A tryptophan, with its broad indole ring, sits on a helix at the binding site of the target, an HPt domain-containing protein from an Armatimonadota bacterium. The site also offers a patch rich in glycine and serine, a histidine and several arginines.

Target sequence: MTEQINRDQNWLNEARSRYIESGSKKISDLEQAIEEVKSDPENKNQKRRLGRLLHNLIGSGASYGFPEISEIARYMAECIKSKSKNEPRLDEETIKNLQRSLNRLRDLFKKLQAQ

Starting minibinder, 77 residues: GGKGLALLEALFDDPTLTYREEAEKLRAIIELLEAELRAADGEDRPVYALLIRRVKPFYPITRIPAVPEAKEEAAAQ

This is the structural model for those sequences.
């Protein structure tokens, strides 16, 4: 009989666990990117970096089977995209929405880590 | 898992990639995962199939960035 792979030990589930364990770094990177946009609102590179981080999170959340992560990240990305249409900087209301969403993501990662 | 998963993890762990670099790497990763699926047997085949199904939709999304990338400036940062 060939060795059976336990569902808790298959290599994809191990990758999902590593992804969730890395959540603190992803949240820290997002927090830093939001603060940089807030403190340097005319720097398009900071907004672009924030967008890149959110785009990564949209894809990685979906790819590892955590759609709630992707949904929150997508909302944040849409906040940035809508405000960028005709204006180069993010207003204070958008920054507050991003910070609130970051807290939701932080709480979600902590919940997933405790499981 | 194999080489495709390791490259995918590295891709998602690299915050410095441009959208273009990400798209090129994702295409190559998906092709590698598909090759690994064809060579896989037993318990690994459904795991590869699941991962590929989840990753493929992201490749089209990679070509529609959340914040527009200025192509003439994209890689210089």
């Amino acid at each position: 009989m060939t060795e059976q792979i336990n569902r808790d030990q298959n290599w994809l589930n191990e990758a999902r666990s590593r992804y969730i364990e890395s959540g603190s770094k992803k949240i820290s990177d997002l927090e830093q990117a939001i603060e940089e946009v807030k403190s340097d609102p005319e720097n398009k590179n900071q907004k672009r970096r924030l967008g890149r981080l959110l785009h990564n999170l949209i894809g990685s959340g979906a790819s590892y089977g955590f759609p709630e992560i992707s949904e929150i990240a997508r909302y944040m990305a849409e906040c940035i995209k809508s405000k960028s249409k005709n204006e180069p900087r993010l207003d204070e209301e958008t920054i507050k929405n991003l910070q609130r969403s970051l807290n939701r993501l932080r709480d979600l990662f902590k919940k997933l880590q405790a499981q | 898992g194999g080489k495709g998963l390791a490259l995918l993890e590295a891709l998602f762990d690299d915050p410095t990639l441009t959208y273009r670099e990400e798209a090129e790497k994702l295409r190559a990763i998906i092709e590698l995962l598909e090759a690994e699926l064809r060579a896989a047997d037993g318990e690994d085949r459904p795991v590869y199939a699941l991962l590929i199904r989840r990753v493929k939709p992201f490749y089209p999304i990679t070509r529609i960035p959340a914040v527009p990338e200025a192509k003439e400036e994209a890689a210089a940062q």

All structures here are predicted, and the changes in binding come from a computational model that scores them, not from measurement. Each round mutates the parent sequence, meaning the best binder so far.

## Round 1: F12Y+T18S+E22K

Binder F12, in helix 1, rests on target G59, S60, S63 and Y64. Loop residue T18 grazes target R52, while E22 in helix 2 salt-bridges that arginine and hydrogen-bonds to target H55. The variant is far inferior by the score and cannot be placed reliably. Lysine probably repels the arginine, and the tyrosine hydroxyl may fit poorly, but the effects are not separated.

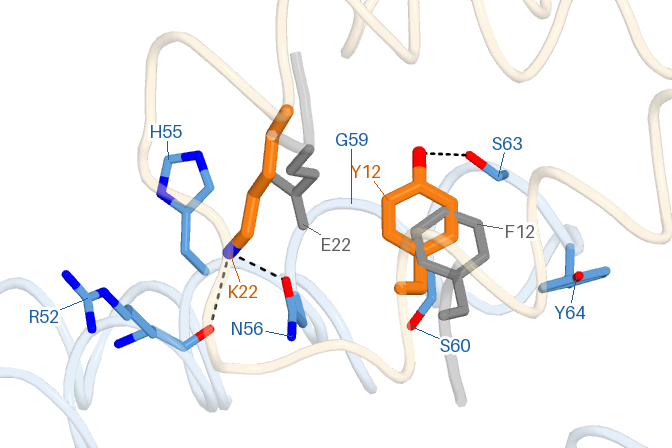
F12Y and E22K, with old side chains in gray and new ones in orange, near target residues in blue, including R52, H55, S60 and Y64. Throughout, dashed lines are the polar contacts of just the one model drawn; a bond that most other predictions lack is treated as absent in the text.

## Round 2: L5I+R54Y+E69L

In helix 1, L5 touches target W11 and A15. In helix 3, R54 lies against target S63 and G65, near the like-charged R16, and E69 brushes target R48. By the score, this combination is much inferior. Its docking is uncertain, perhaps because a β-branched isoleucine or a rigid tyrosine disturbs the packing.

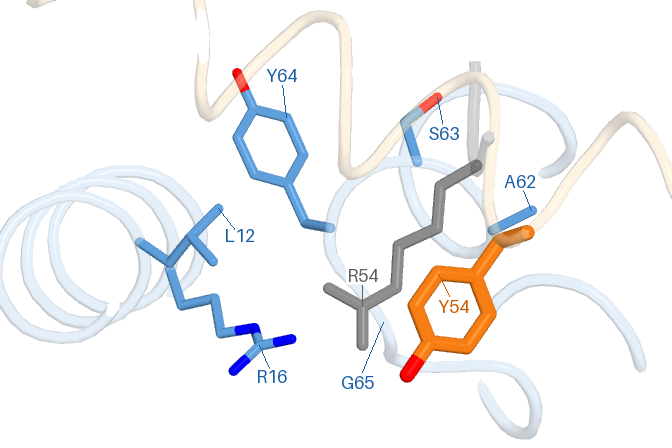
R54Y near target R16, S63, Y64 and G65.

## Round 3: E9K+Y48K+E73M

Binder E9 (helix 1) and E73 (helix 3) form salt bridges with target R18 and R48 respectively, and Y48 (helix 3) leans on target W11. The result is far inferior by the score, with no dependable binding mode. Removing acids while adding lysines likely suits this arginine-rich surface badly.

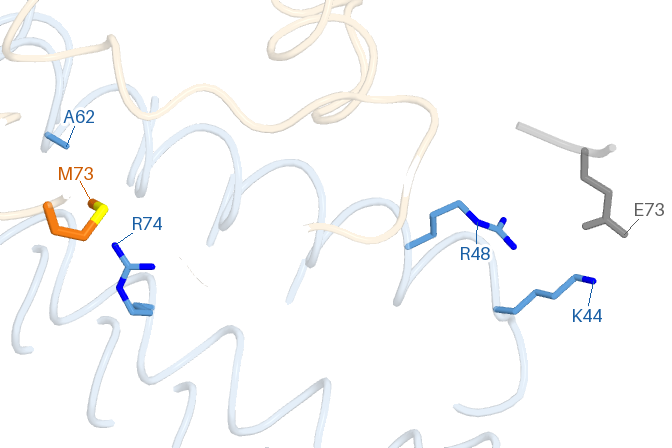
E73M, overlaid on the parent's pose, near target K44, R48 and R74.

## Round 4: I61E

Binder I61, in helix 3, has no persistent target contact. Glutamate here is greatly inferior by the score. It finds no steady partner either, and binder F12 loses contact with target Y64. Direct contacts do not explain the drop; the isoleucine may support the binder's own fold.

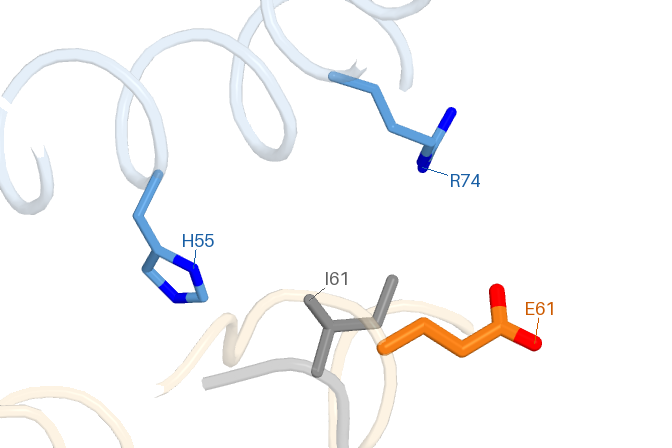
I61E with target H55 and R74.

## Round 5: E9Y+F12Q+A70Q

Binder E9 pairs with target R18, F12 covers the glycine-serine patch, and A70 in helix 3 skims target R48. The score rates the variant far inferior, and its placement is unresolved. Losing the salt bridge, the phenyl ring or both could account for this.

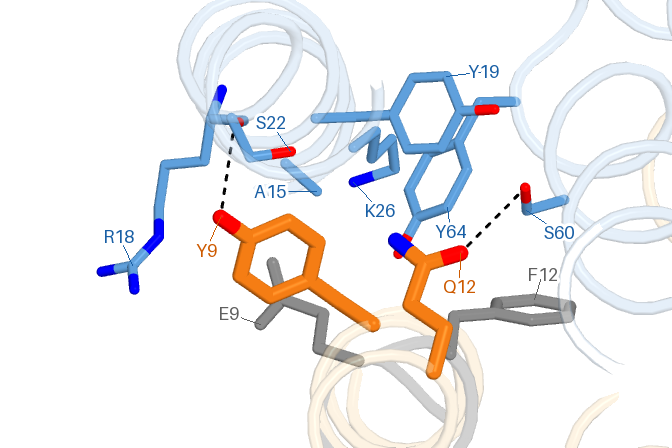
F12Q and E9Y near target R18, K26, S60 and Y64.

## Round 6: F12A

Binder F12, which also makes a backbone hydrogen bond with target N56, now changes alone. Alanine is inferior by a wide margin in the score and yields no trustworthy complex. The target's small G59, S60 and S63 probably leave a shallow surface that a ring can cover and a methyl group cannot.

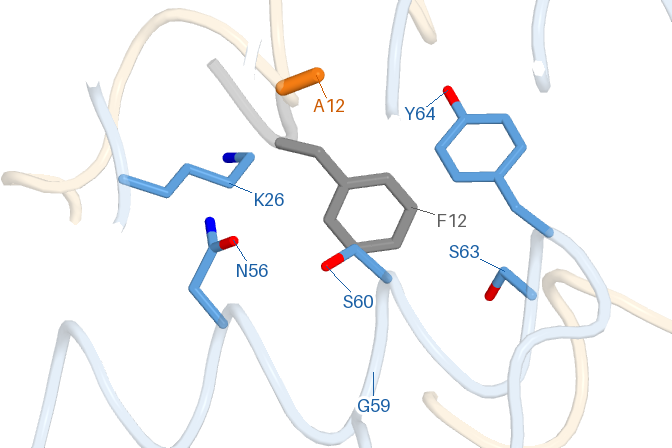
F12A, overlaid on the parent's pose, near target G59, S60, S63 and Y64.

## Round 7: R54T

Binder R54 contacts target S63 and G65 while sitting close to the positive R16. Threonine proves far inferior by the score, leaving the docking uncertain. The arginine's reach apparently matters more than any repulsion, and threonine is also less suited to a helix.

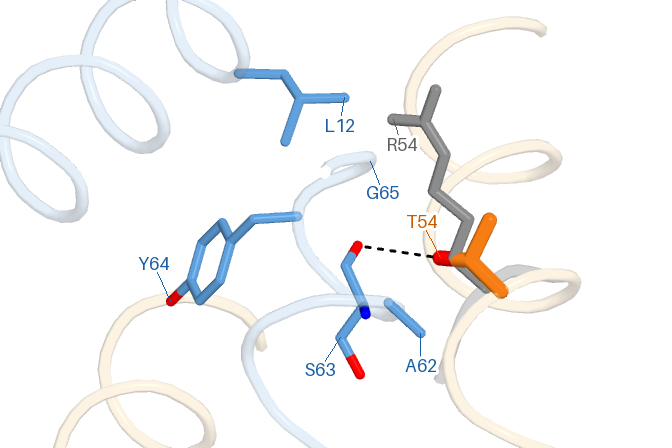
R54T near target L12, S63 and G65.

## Round 8: L8A+E9S+V55I

Binder L8 (helix 1) and V55 (helix 3) lightly touch target Y64 and S63 respectively, and E9 bridges to target R18. The variant is much inferior by the score, so the starting design remains the parent sequence. No reliable arrangement emerges. Every variant lacking E9 has fared badly, which suggests that its charge matters, though it never changes alone.

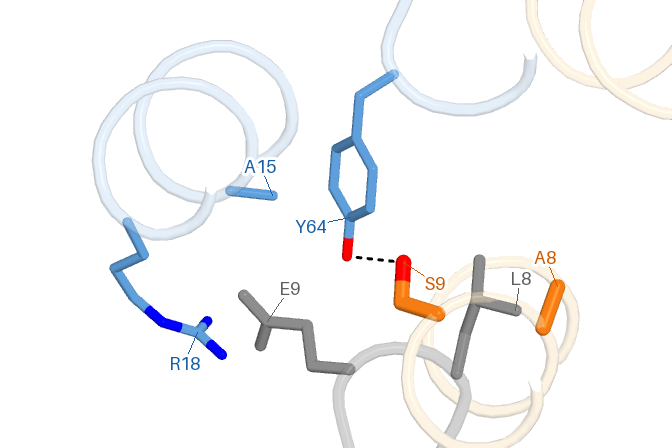
E9S and L8A near target A15, R18 and Y64.

## Round 9: G2Q

G2, in the binder's N-terminal loop, makes no lasting target contact. Glutamine is superior by the score, and G2Q enters the parent sequence. The new side chain lies against target W11, likely covering a part of the indole that glycine cannot reach.

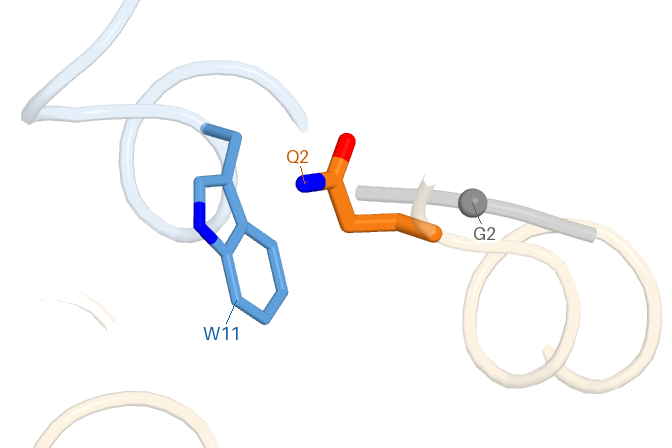
G2Q beside target W11.

## Round 10: V47S+L50V+F58H

Along binder helix 3, V47 contacts target W11 and L12, L50 grazes target L12, and F58 rests on target H55 and G59. Against the new parent sequence, this set is far inferior by the score. The model cannot settle on a placement, possibly because too much hydrophobic surface disappears at once.

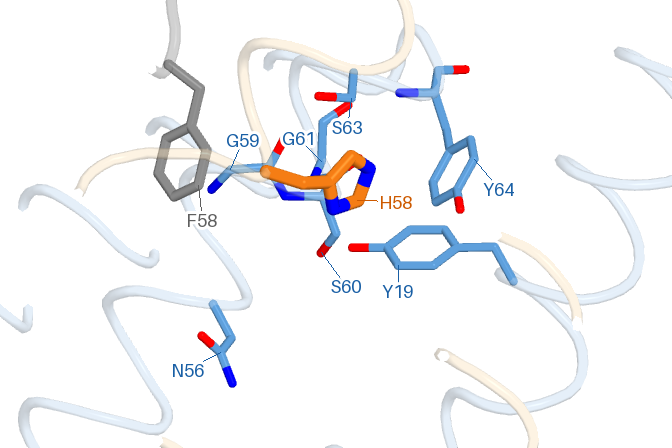
F58H, overlaid on the parent's pose, near target N56, G59, S60 and S63.

## Round 11: V47S+F58H+P65H

Binder V47, on target W11 and L12, and F58, on target H55 and G59, change again, now with P65, a helix 3 residue without a steady target partner. The score ranks this variant superior, and all three mutations are carried forward.

S47 keeps the valine's contacts and adds a hydrogen bond to target N10. H58 likewise keeps its packing and hydrogen-bonds to target H55, as binder T62 now does. H65 only brushes that histidine, and binder V67 loses contact with target R48. The new polar bonds may help, as may removing a proline from a helix. The contrast with round 10 suggests that L50V harms, P65H helps, or both.

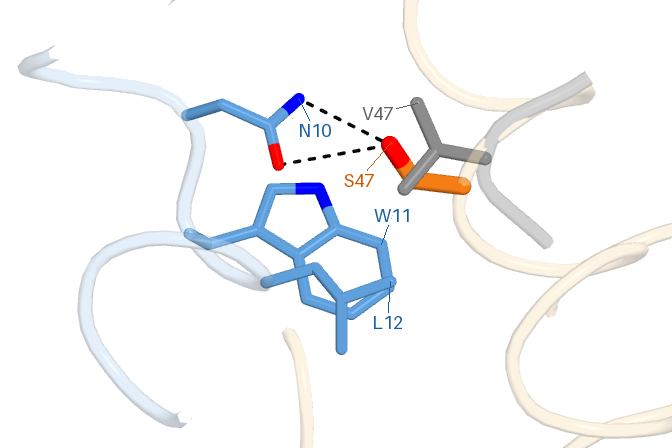
V47S near target N10, W11 and L12.

## Round 12: Y19A

Binder Y19, in helix 2, lies across target R52 and H55. Truncating it gives a design far inferior by the score. Alanine holds no contact and the binder shifts, gaining a backbone hydrogen bond from F12 to target N56 and a contact from Y59 to target G59. However, D13 loses its salt bridge to target K26, and L17 and E22 lose their bonds to target R52. The ring seems to position its neighbors.

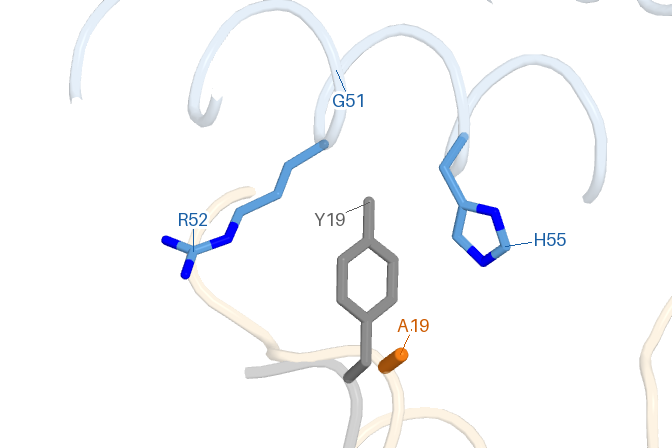
Y19A near target G51, R52 and H55.

## Round 13: E22D+L51V+T62Q

Binder E22 bonds to target R52 and H55; in helix 3, L51 touches target L12 and T62 hydrogen-bonds to target H55. These mutations are together much inferior by the score, with no credible docking. Each keeps its general chemistry but changes length, so reach may be critical.

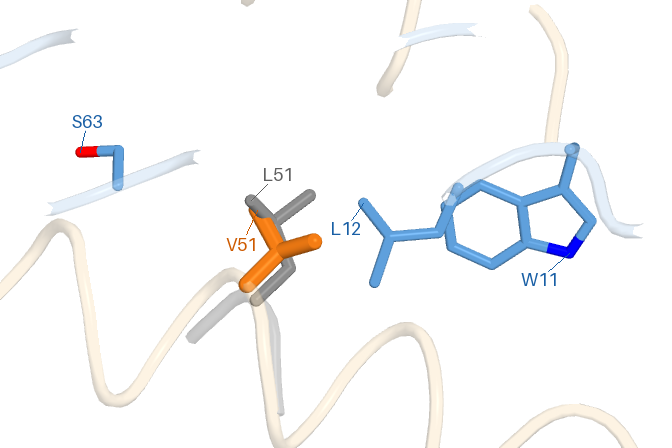
L51V, overlaid on the parent's pose, near target W11, L12 and S63.

## Round 14: Y48P

Binder Y48 sits against target W11. By the score, proline is far inferior, and the complex is poorly defined. It removes an aromatic contact and probably distorts helix 3.

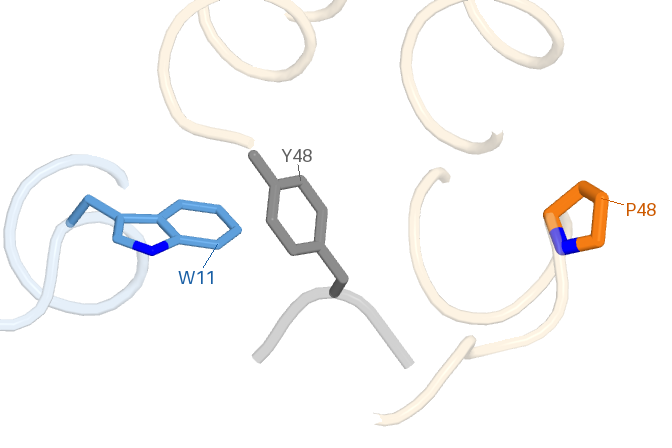
Y48P, overlaid on the parent's pose, beside target W11.

## Round 15: D14N

Binder D14, in a loop, has only glancing contact with target R52 and N56. The score is essentially unchanged, and the parent sequence keeps aspartate. Asparagine gains a backbone hydrogen bond with target N56, perhaps offset by the lost negative charge.

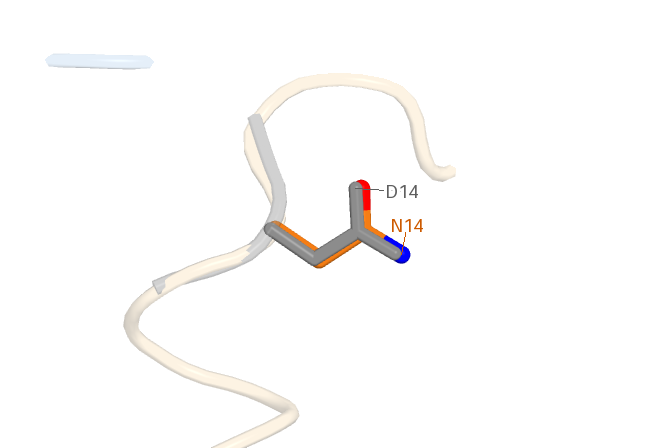
D14N on the binder, with no target residue close enough to draw.

## Round 16: Y19I

Binder Y19, resting on target R52 and H55, becomes a branched aliphatic residue. This is far inferior by the score. Isoleucine reaches only the histidine and the binder moves, costing D44 its packing against target W11 and H58 its hydrogen bond to target H55. As with alanine, the likely deficit is the long, flat ring, which suits arginine and histidine partners.

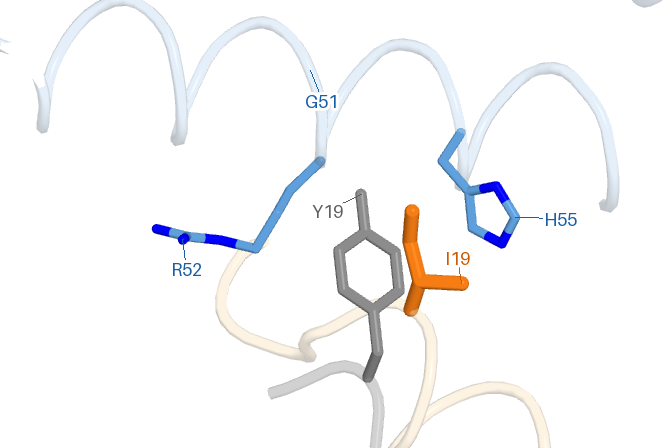
Y19I near target G51, R52 and H55.

## What the target wants

The best design is G2Q+V47S+F58H+P65H, superior to the start by the score and with a confidently predicted interface.

Final sequence: GQKGLALLEALFDDPTLTYREEAEKLRAIIELLEAELRAADGEDRPSYALLIRRVKPHYPITRIHAVPEAKEEAAAQ

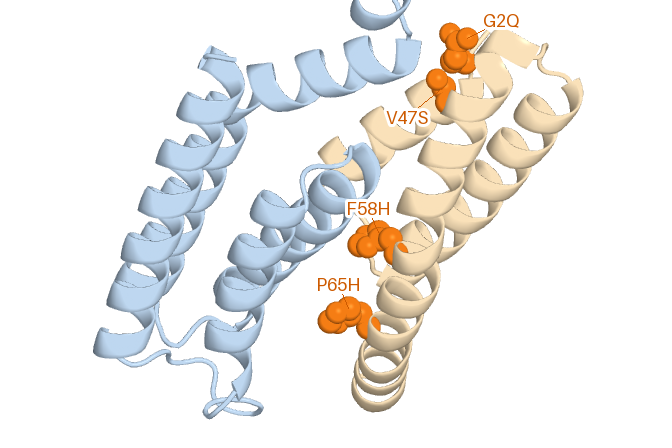
The final complex, with the target in pale blue, the binder in pale orange and the mutated side chains as orange spheres.

The predictions favor aromatic anchors on the binder: F12 over the target's glycine-serine patch and Y19 across target R52 and H55. They also favor surrounding target W11 and L12 with binder Q2, L5, D44, S47, Y48 and L51. Of the adopted mutations, only G2Q shows its benefit alone.

On less direct evidence, they favor acidic E9, D13 and E22 opposite target R18, K26 and R52, along with hydrogen-bonding side chains: S47 for target N10, and H58 and T62 for target H55.

Predicted binding suffers when either aromatic anchor is removed, when binder R54 is shortened to threonine, when proline replaces Y48, or when I61 becomes glutamate, even though that position makes no steady contact with the target.